Designing a minibinder against a TusE/DsrC/DsvC family sulfur relay protein

The target is a sulfur relay protein of the TusE/DsrC/DsvC family from Pseudomonadota, or possibly one domain of it. Its binding site combines an extended N-terminal strand with a helix and neighboring loops, offering exposed backbone, hydrophobic patches and several charges.

Target sequence: MNIALITQPAAGDISDWFDADGFFAEPPLWERQVAVRIALEEGIPVLTPKHWEVIDHVRSHYFALGSLPVMRLICRATGLDRHKAHKLFSSGKILWRVAGLPNPGGEAAAYMN

Starting minibinder, 90 residues: MSEKEEIRKKIKELLRLLKSGDEKQYEVAEEIVELLEKLGFEKPVVNLGEDYSSRYGDVEIVTYPSDEEIDKILDKPGPNYIIIAVSDED

Folding the sequences together gives this model.
Amino acid sequence: MNIALITQPAAGDISDWFDADGFFAEPPLWERQVAVRIALEEGIPVLTPKHWEVIDHVRSHYFALGSLPVMRLICRATGLDRHKAHKLFSSGKILWRVAGLPNPGGEAAAYMN
Amino acid sequence: MSEKEEIRKKIKELLRLLKSGDEKQYEVAEEIVELLEKLGFEKPVVNLGEDYSSRYGDVEIVTYPSDEEIDKILDKPGPNYIIIAVSDED
């Protein structure tokens, strides 16, 4: 296995990456490094292969069906229980932001707990 | 030896364990994060995912870091972000 140390000097504010509601404003520009930078901002200390599986699932679901899956469906698809899923991402909004998906609208955002 | 020197030594040992692909990777990663915080890094991240890229911002990437390169990075925590990425490819 290879190790890489990636350091960034005191980075500028990334608030321009997001719209007024806190969702990624440029979804086509998302890549995994964007997700890592957002995870850093949210204080997620370790990104495991299961974190990436969940992120990939949410993105695949959105681009296939145009909607955010509820946490129960995410758990079923990824083999997690609610407790473990919450340990990975403490809220659906954090997960949606890390996944770099566009503002889902007020009603859908309300279900992102 | 100072407390910070002991922490840096421990981080290097844990990085070696992380490279081995030991089944305790998650526990090792959590300990590395705690030690980085003690050194003064804000919000350190260990990425156990497969790939990364650096299209955003000015980043410094050191692959296959020597002990000296690790020491230089760990000696300057300040407001710097640090991400440790692990890859299956050698």
């Amino acid at each position: 296995m290879n190790i890489a140390l990636i350091t960034q000097p005191a980075a500028g504010d990334i608030s321009d990456w997001f719209d007024a509601d806190g969702f990624f404003a440029e979804p086509p520009l998302w890549e995994r490094q964007v997700a890592v930078r957002i995870a850093l901002e949210e204080g997620i200390p370790v990104l495991t292969p299961k974190h990436w599986e969940v992120i990939d699932h949410v993105r695949s679901h959105y681009f296939a069906l145009g909607s955010l899956p509820v946490m129960r469906l995410i758990c079923r698809a990824t083999g997690l229980d609610r407790h473990k899923a919450h340990k990975l991402f403490s809220s659906g909004k954090i997960l949606w932001r890390v996944a770099g998906l566009p503002n889902p609208g007020g009603e859908a955002a309300a279900y992102m707990n | 030896m100072s407390e910070k020197e002991e922490i840096r030594k421990k981080i290097k040992e844990l990085l070696r364990l992380l490279k081995s692909g030991d089944e305790k990777q998650y526990e090792v990663a959590e300990e590395i994060v705690e030690l980085l915080e003690k050194l003064g890094f804000e919000k350190p991240v260990v990425n156990l995912g497969e790939d990364y890229s650096s299209r955003y911002g000015d980043v410094e990437i050191v692959t296959y870091p020597s002990d000296e390169e690790i020491d230089k990075i760990l000696d300057k925590p300040g407001p710097n972000y640090i991400i440790i990425a692990v890859s299956d490819e050698d």

The binder's second and third strands pair with the target's N-terminal strand, while its first strand hydrogen-bonds to the backbone of target P45 and L47. All structures and outcomes here come from prediction rather than measurement, and real binding may differ. Every substitution is made in the binder, on the best sequence so far, called the working design; target residues are always identified as such.

1. V45→Y + Y64→D + Y81→F is computed to be unfavorable. In the starting design, V45 rests against target L40, Y64 packs and hydrogen-bonds with target N2, and Y81 covers target A11, R37 and L40. The variant cannot be placed reliably on the target, so its contacts cannot show which substitution is responsible. The starting sequence remains the working design.

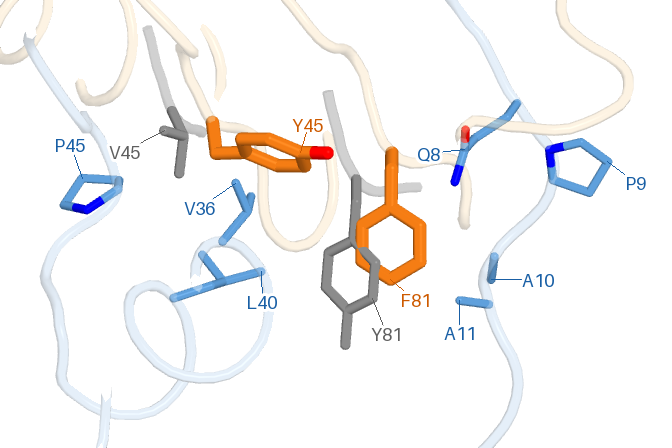
Y81→F and V45→Y near target A10, A11, V36 and L40, with old side chains in gray, new ones in orange and target residues in blue. The close-ups each come from a single predicted structure, whose polar contacts are dashed; the discussion ignores those that don't recur across predictions.

2. With V33→F, computed binding goes down sharply. V33, in the binder's second helix, lies against target P45, and with phenylalanine there is no dependable model of the complex. The ring probably needs more room than this contact allows. Valine stays.

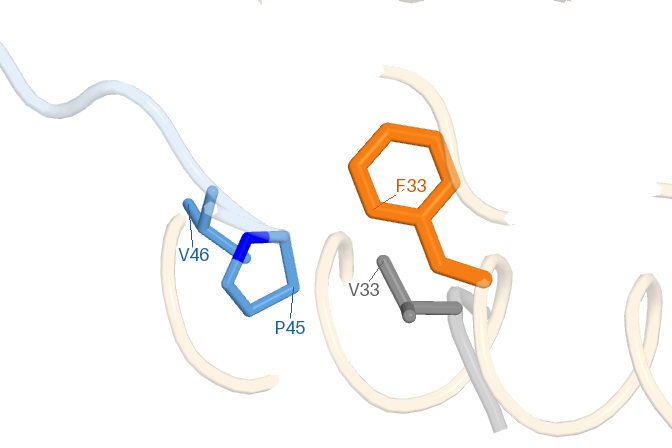
V33→F beside target P45 and V46, with the variant laid onto the earlier design's pose.

3. K19→E leaves computed binding about the same and is not kept. Glutamate at this first-helix position touches target I3, as lysine does, and its backbone gains a hydrogen bond to target M1, while binder E89 loses one to target N2. Both side chains have a nonpolar stem, which may matter more beside an isoleucine than the charge at the tip.

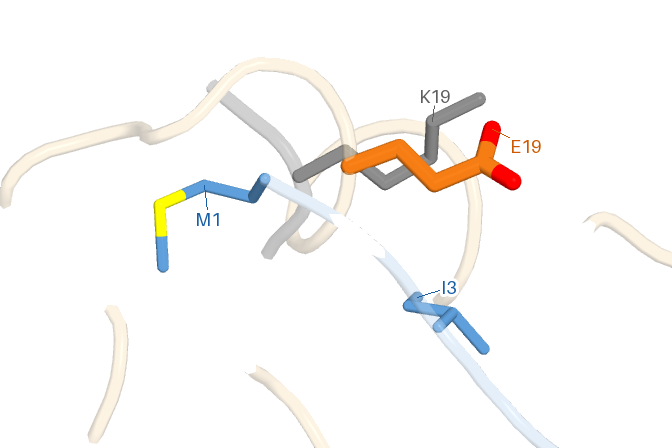
K19→E with target M1 and I3.

4. L18→W + L48→I + E60→T is computed to be strongly unfavorable and is discarded. Beforehand, L18 only grazes the target, L48 packs against target V46 and T48, and the backbones of L48 and E60 pair with target L47 and T7, respectively. Afterward, no binding arrangement is predicted with confidence. Branching near the backbone at 48 or bulk at 18 could be the obstacle, but the effects are not separated.

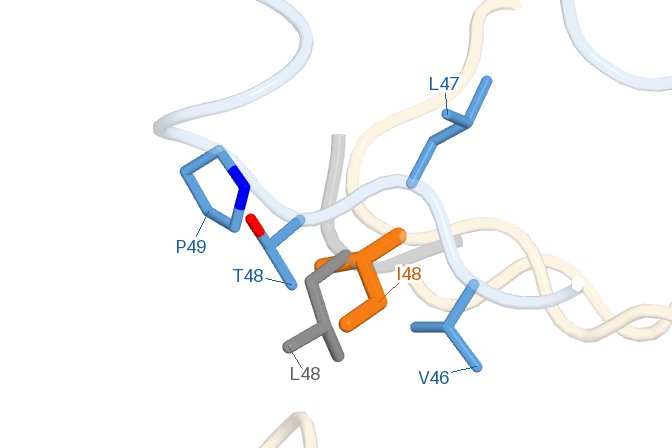
L48→I beside target V46, L47, T48 and P49.

5. For N80→H, computed binding goes up. Asparagine in the third strand hydrogen-bonds to the backbone of target A10, whereas histidine lies against target T7. The flat ring may cover the target strand better. Binder R55, Y56 and P65 also gain contacts with target E31, L29 and I3, respectively, so the benefit need not be entirely local. This becomes the working design.

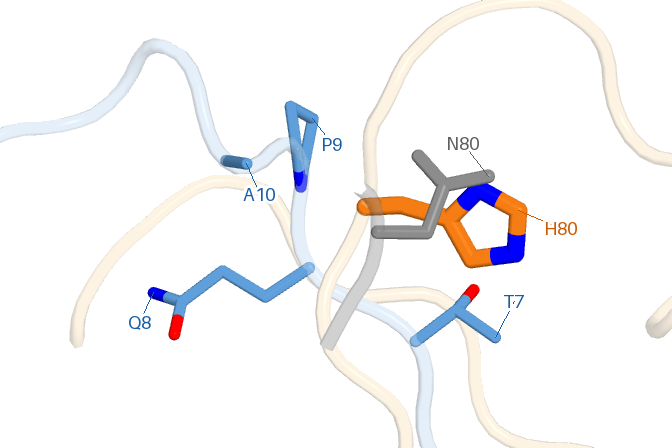
N80→H with target T7, Q8, P9 and A10.

6. E30→L + S53→I + I61→S + I83→R is computed to be unfavorable and is set aside. I61 and I83 normally pack against target I6; S61 makes no consistent contact, and R83 loses both the packing and the backbone pairing. L30 reaches target V46, I53 stays peripheral, and the binder shifts so that its first strand pairs with target A4 and I6. Replacing the hydrophobic pair with serine and a long, charged arginine plausibly drives the rearrangement.

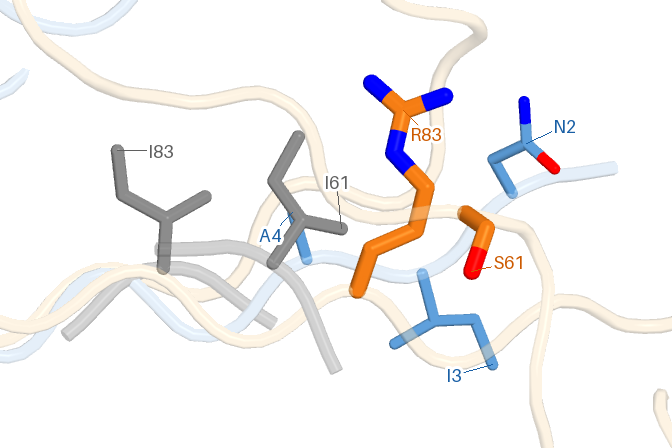
I83→R and I61→S near target N2, I3 and A4, with the old binder laid onto the new pose.

7. With N47→V + D58→P + A85→Q, computed binding goes down. V47 keeps the packing against target V36 and W52 and adds target L47, but it cannot make asparagine's hydrogen bond to the tryptophan. Position 58 remains marginal, and position 85 retains its backbone bond to target A4. The missing hydrogen bond is one possible cause, although binder residues 54 to 56 also lose contacts. The working design is unchanged.

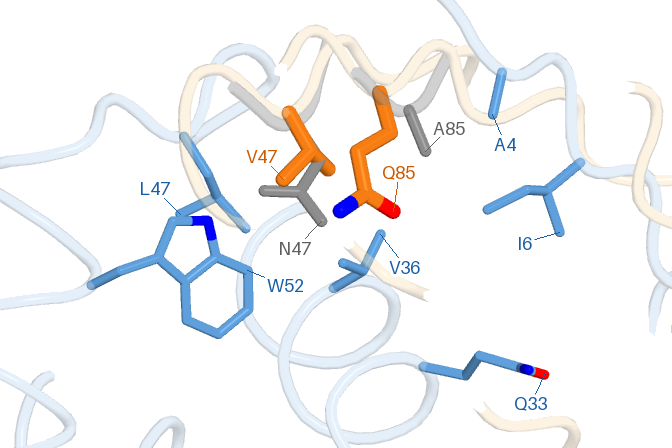
N47→V and A85→Q with target A4, V36, L47 and W52.

8. Y81→G is computed to be highly unfavorable and is not adopted. The tyrosine extends from the third strand across target A10, R37 and L40, and without it the binder has no reliable placement. In this working design, removing the ring probably leaves a gap that no neighbor is suited to fill.

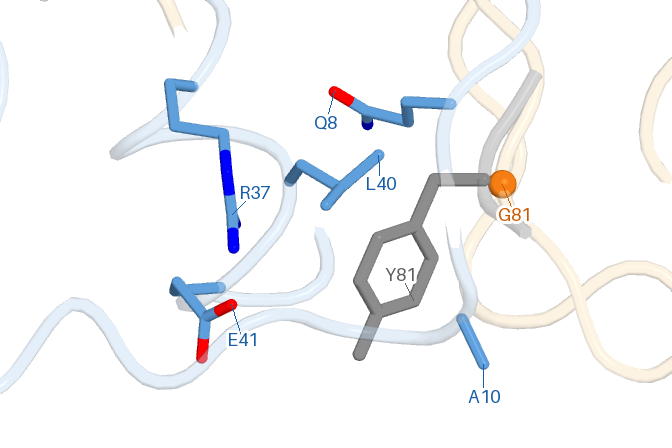
Y81→G near target Q8, A10, R37 and L40.

9. With K43→E, computed binding goes down steeply. K43, in the first strand, lies along target L40 and forms a salt bridge with target E41. The variant yields no trustworthy complex. With the surrounding binder residues as they are, the glutamate may be left facing target E41, turning attraction into repulsion. The working design keeps its lysine.

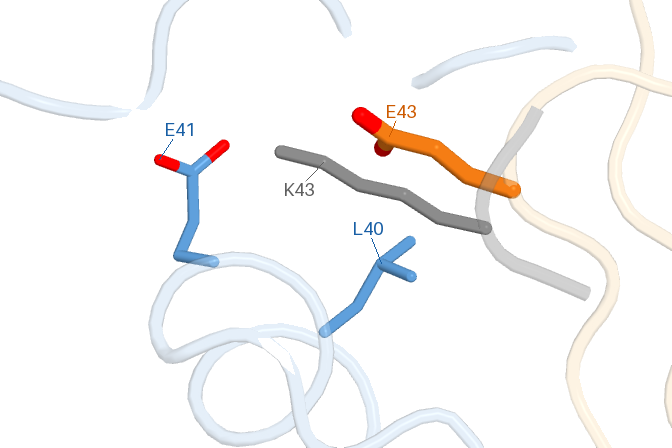
K43→E beside target L40 and E41.

10. K43→E + T63→P + Y81→G + I83→T is computed to be favorable, and all four are carried forward. E43 now packs against target A10, A11, R37 and L40, hydrogen-bonds to the backbone of target A11 and G12, and forms a salt bridge with target R37. G81 keeps its backbone pairing with target Q8. T83 holds on to target I6 and adds a hydrogen bond to target Q33, while P63 hardly meets the target. Two of these substitutions are very damaging alone, so the likely explanation is cooperation: removing the tyrosine opens a space that glutamate fills with polar interactions. Contributions from P63 and T83 cannot be excluded.

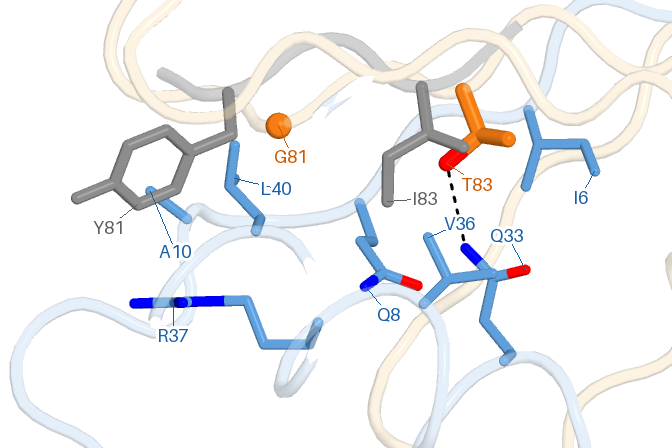
Y81→G and I83→T with target I6, Q8, Q33, R37 and L40.

11. V45→M + Y52→I + R55→K + I61→Y sends computed binding far down and is dropped. M45 extends beyond target V36 and L40 to target P45 and L47. I52 leaves target A4 and I6 for target R32 and Q33, Y61 now covers both target A4 and I6, and K55 lacks the salt bridge to target E31. E43 also loses contacts with target G12 and R37, suggesting that the added bulk disturbs the neighboring polar network.

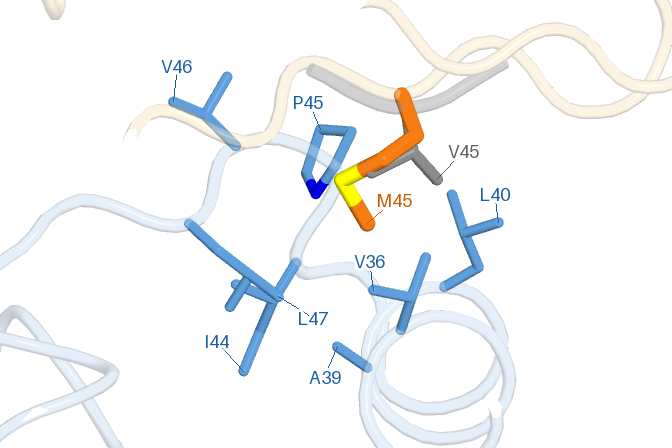
V45→M among target V36, L40, P45 and L47.

12. E30→L is computed to be roughly neutral and is not retained. Glutamate in the second helix only brushes target V46, whereas leucine packs against it. The hydrophobic match is chemically reasonable but brings no evident gain. It also suggests that the loss in design 6 arises from the other substitutions.

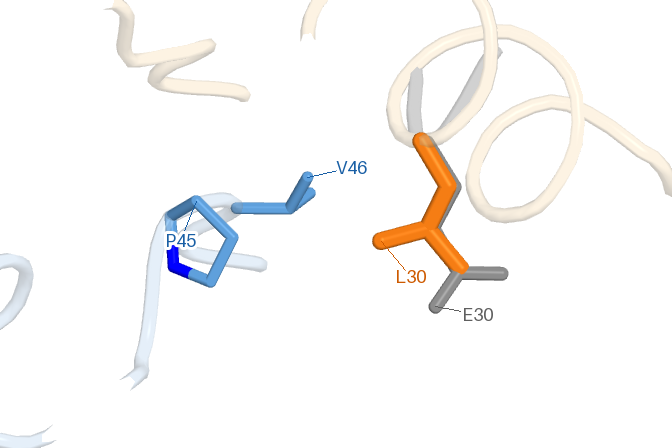
E30→L next to target P45 and V46.

13. With A85→Q, computed binding holds about level, and alanine stays. Either residue pairs with target A4 through the backbone, which may explain the tolerance for a longer side chain. Binder D51 loses its contact with target R32, and Y52 its contacts with target A4 and I6, at no apparent net cost.

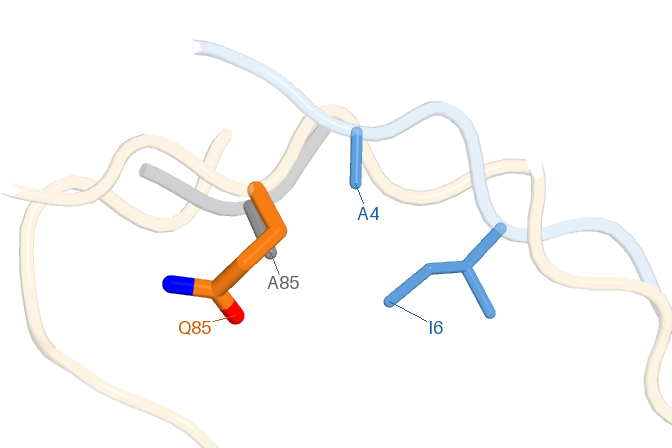
A85→Q with target A4 and I6.

14. K19→M + Q25→Y + G81→F + S87→H is computed to be very unfavorable and is rejected. Positions 19 and 25 both lose hold of target M1, while H87 keeps its backbone bond to target N2 and adds packing there. F81 places a ring against target Q8, A10 and R37, partly on the surface that E43 uses. Crowding at that spot is a plausible cause, as is the looser grip on the target's N-terminus.

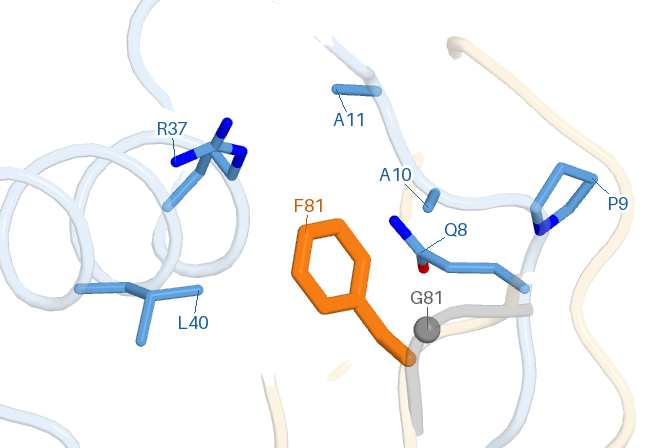
G81→F near target Q8, A10, R37 and L40.

15. For P44→Y + V62→Y + P65→A + I82→V, computed binding goes down by a wide margin. In the working design, P44 is barely in contact, V62 pairs with the backbone of target L5, P65 covers target I3 and L5, and I82 meets target T7. The variant's position is too uncertain to assign a cause, though losing two prolines could loosen the binder's shape. None of these substitutions is kept.

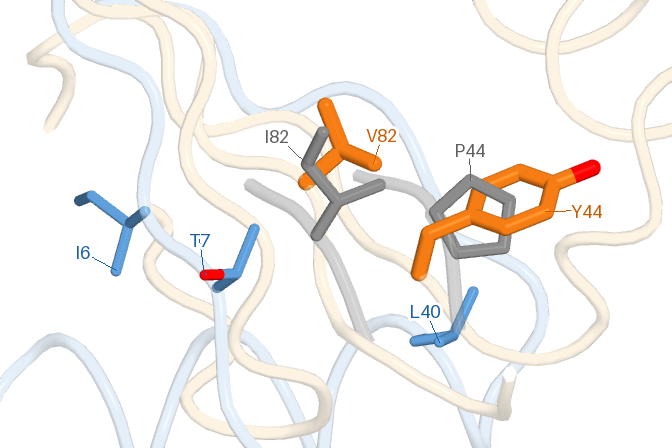
P44→Y and I82→V near target I6, T7 and L40, with the variant laid onto the earlier design's pose.

16. E43→S is computed to be strongly unfavorable. Serine touches only target L40, giving up the salt bridge to target R37, the hydrogen bonds to target A11 and G12, and the surrounding packing. Binder Y56 finds new contacts at target F24, E26 and L29, but they do not compensate. This single substitution shows the importance of E43 in the model, probably because serine lacks both its reach and its charge. Glutamate stays.

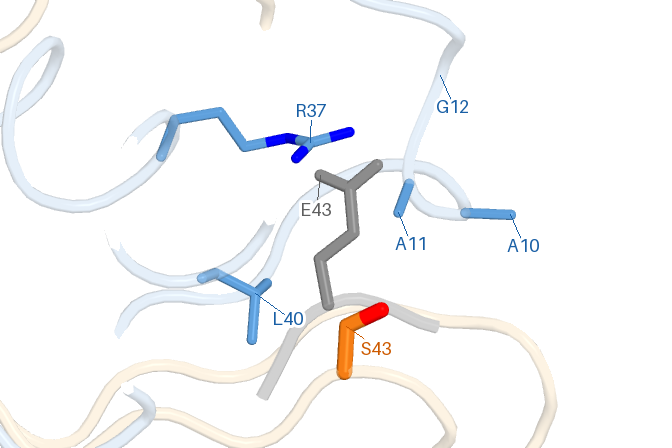
E43→S with target A10, A11, G12, R37 and L40.

17. D58→P + P79→D + A85→Q makes little difference to computed binding and is not carried forward. Each position keeps its contact: 58 against target P9, and 79 and 85 through backbone bonds to target A10 and A4. Small gains and losses elsewhere appear to balance. Tolerance of P58 and Q85 points toward N47→V as the liability in design 7, although the working design has since changed.

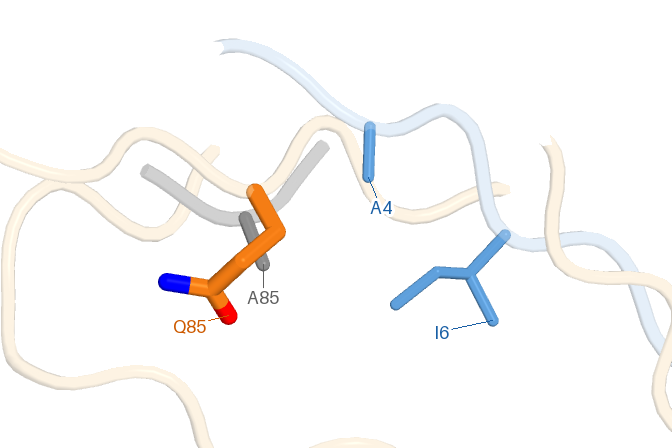
A85→Q beside target A4 and I6.

18. With V45→S + D51→E + R55→K, computed binding goes up, giving a new working design. E51, one methylene longer than aspartate, adds a salt bridge to its packing against target R32. S45 largely withdraws from target V36 and L40, and K55 keeps a backbone hydrogen bond to target E31 but loses the salt bridge. The new ion pair is the most visible gain, yet relief of crowding at 45 may also help, and no substitution can be credited alone.

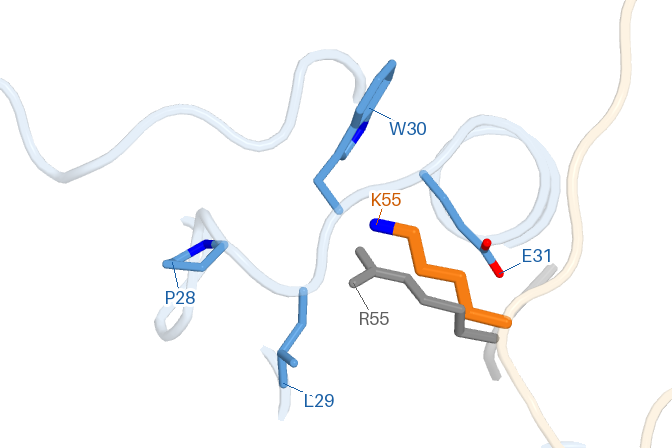
R55→K near target P28, L29, W30 and E31.

19. L18→E + S53→E + K55→L is computed to be highly unfavorable and is discarded. E53 loses serine's hydrogen bond to the backbone of target R32 and sits near target E31, where like charges may repel. E18 and L55 gain packing on target M1 and E31, respectively, but binder Y26 and L48 lose contacts with target V46 and T48. The damage may therefore extend beyond the altered loop.

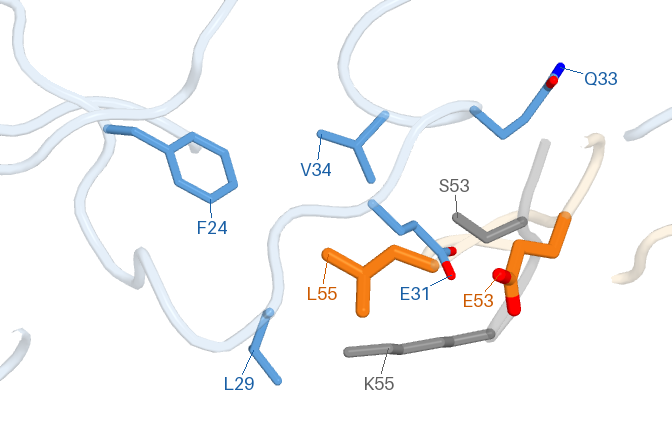
K55→L and S53→E near target L29, E31, Q33 and V34, with the old binder laid onto the new pose.

The best overall is design 18, which differs from the start by K43→E + V45→S + D51→E + R55→K + T63→P + N80→H + Y81→G + I83→T. Its computed binding is far better than that of the starting design, and its interface is predicted with confidence.

Final sequence: MSEKEEIRKKIKELLRLLKSGDEKQYEVAEEIVELLEKLGFEEPSVNLGEEYSSKYGDVEIVPYPSDEEIDKILDKPGPHGITIAVSDED

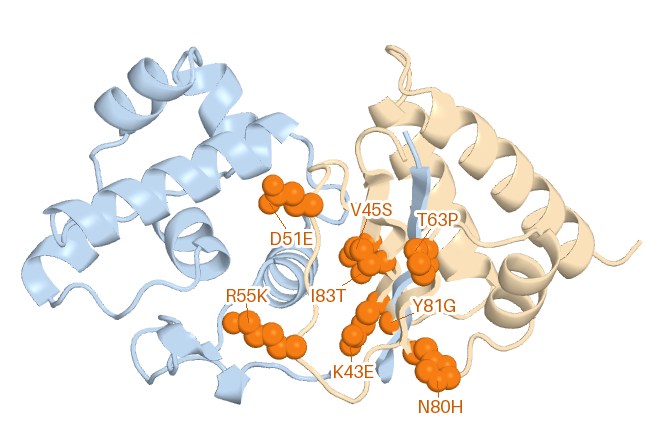
The whole final complex, with the target in pale blue, the binder in pale orange and side chains that differ from the start as orange spheres.

Against this target, the predictions favor a binder built on backbone pairing. Binder residues 60, 62 and 64 follow one edge of the target's N-terminal strand, residues 81, 83, 85 and 87 follow the other, and V46 and L48 pair with the loop at target P45 and L47. Nonpolar side chains support this framework: a compact V33 against target P45, L48 against target V46 and T48, and I61 against target I6. Histidine is preferred to asparagine at binder position 80, beside target T7.

The clearest polar preference is for glutamate at binder position 43, reaching target R37 and the backbone of target A11 and G12, with glycine at 81 apparently making room. The favored designs also have threonine at 83 for target Q33, glutamate at 51 for target R32, asparagine at 47 for target W52 and serine at 53 for the backbone of target R32, though these are tested only in combinations. The predictions argue against phenylalanine at 33, shortening E43 to serine, or introducing either E43 or G81 alone. Less directly, they discourage bulk at 45, arginine at 83 and a ring at 81 once E43 is in place.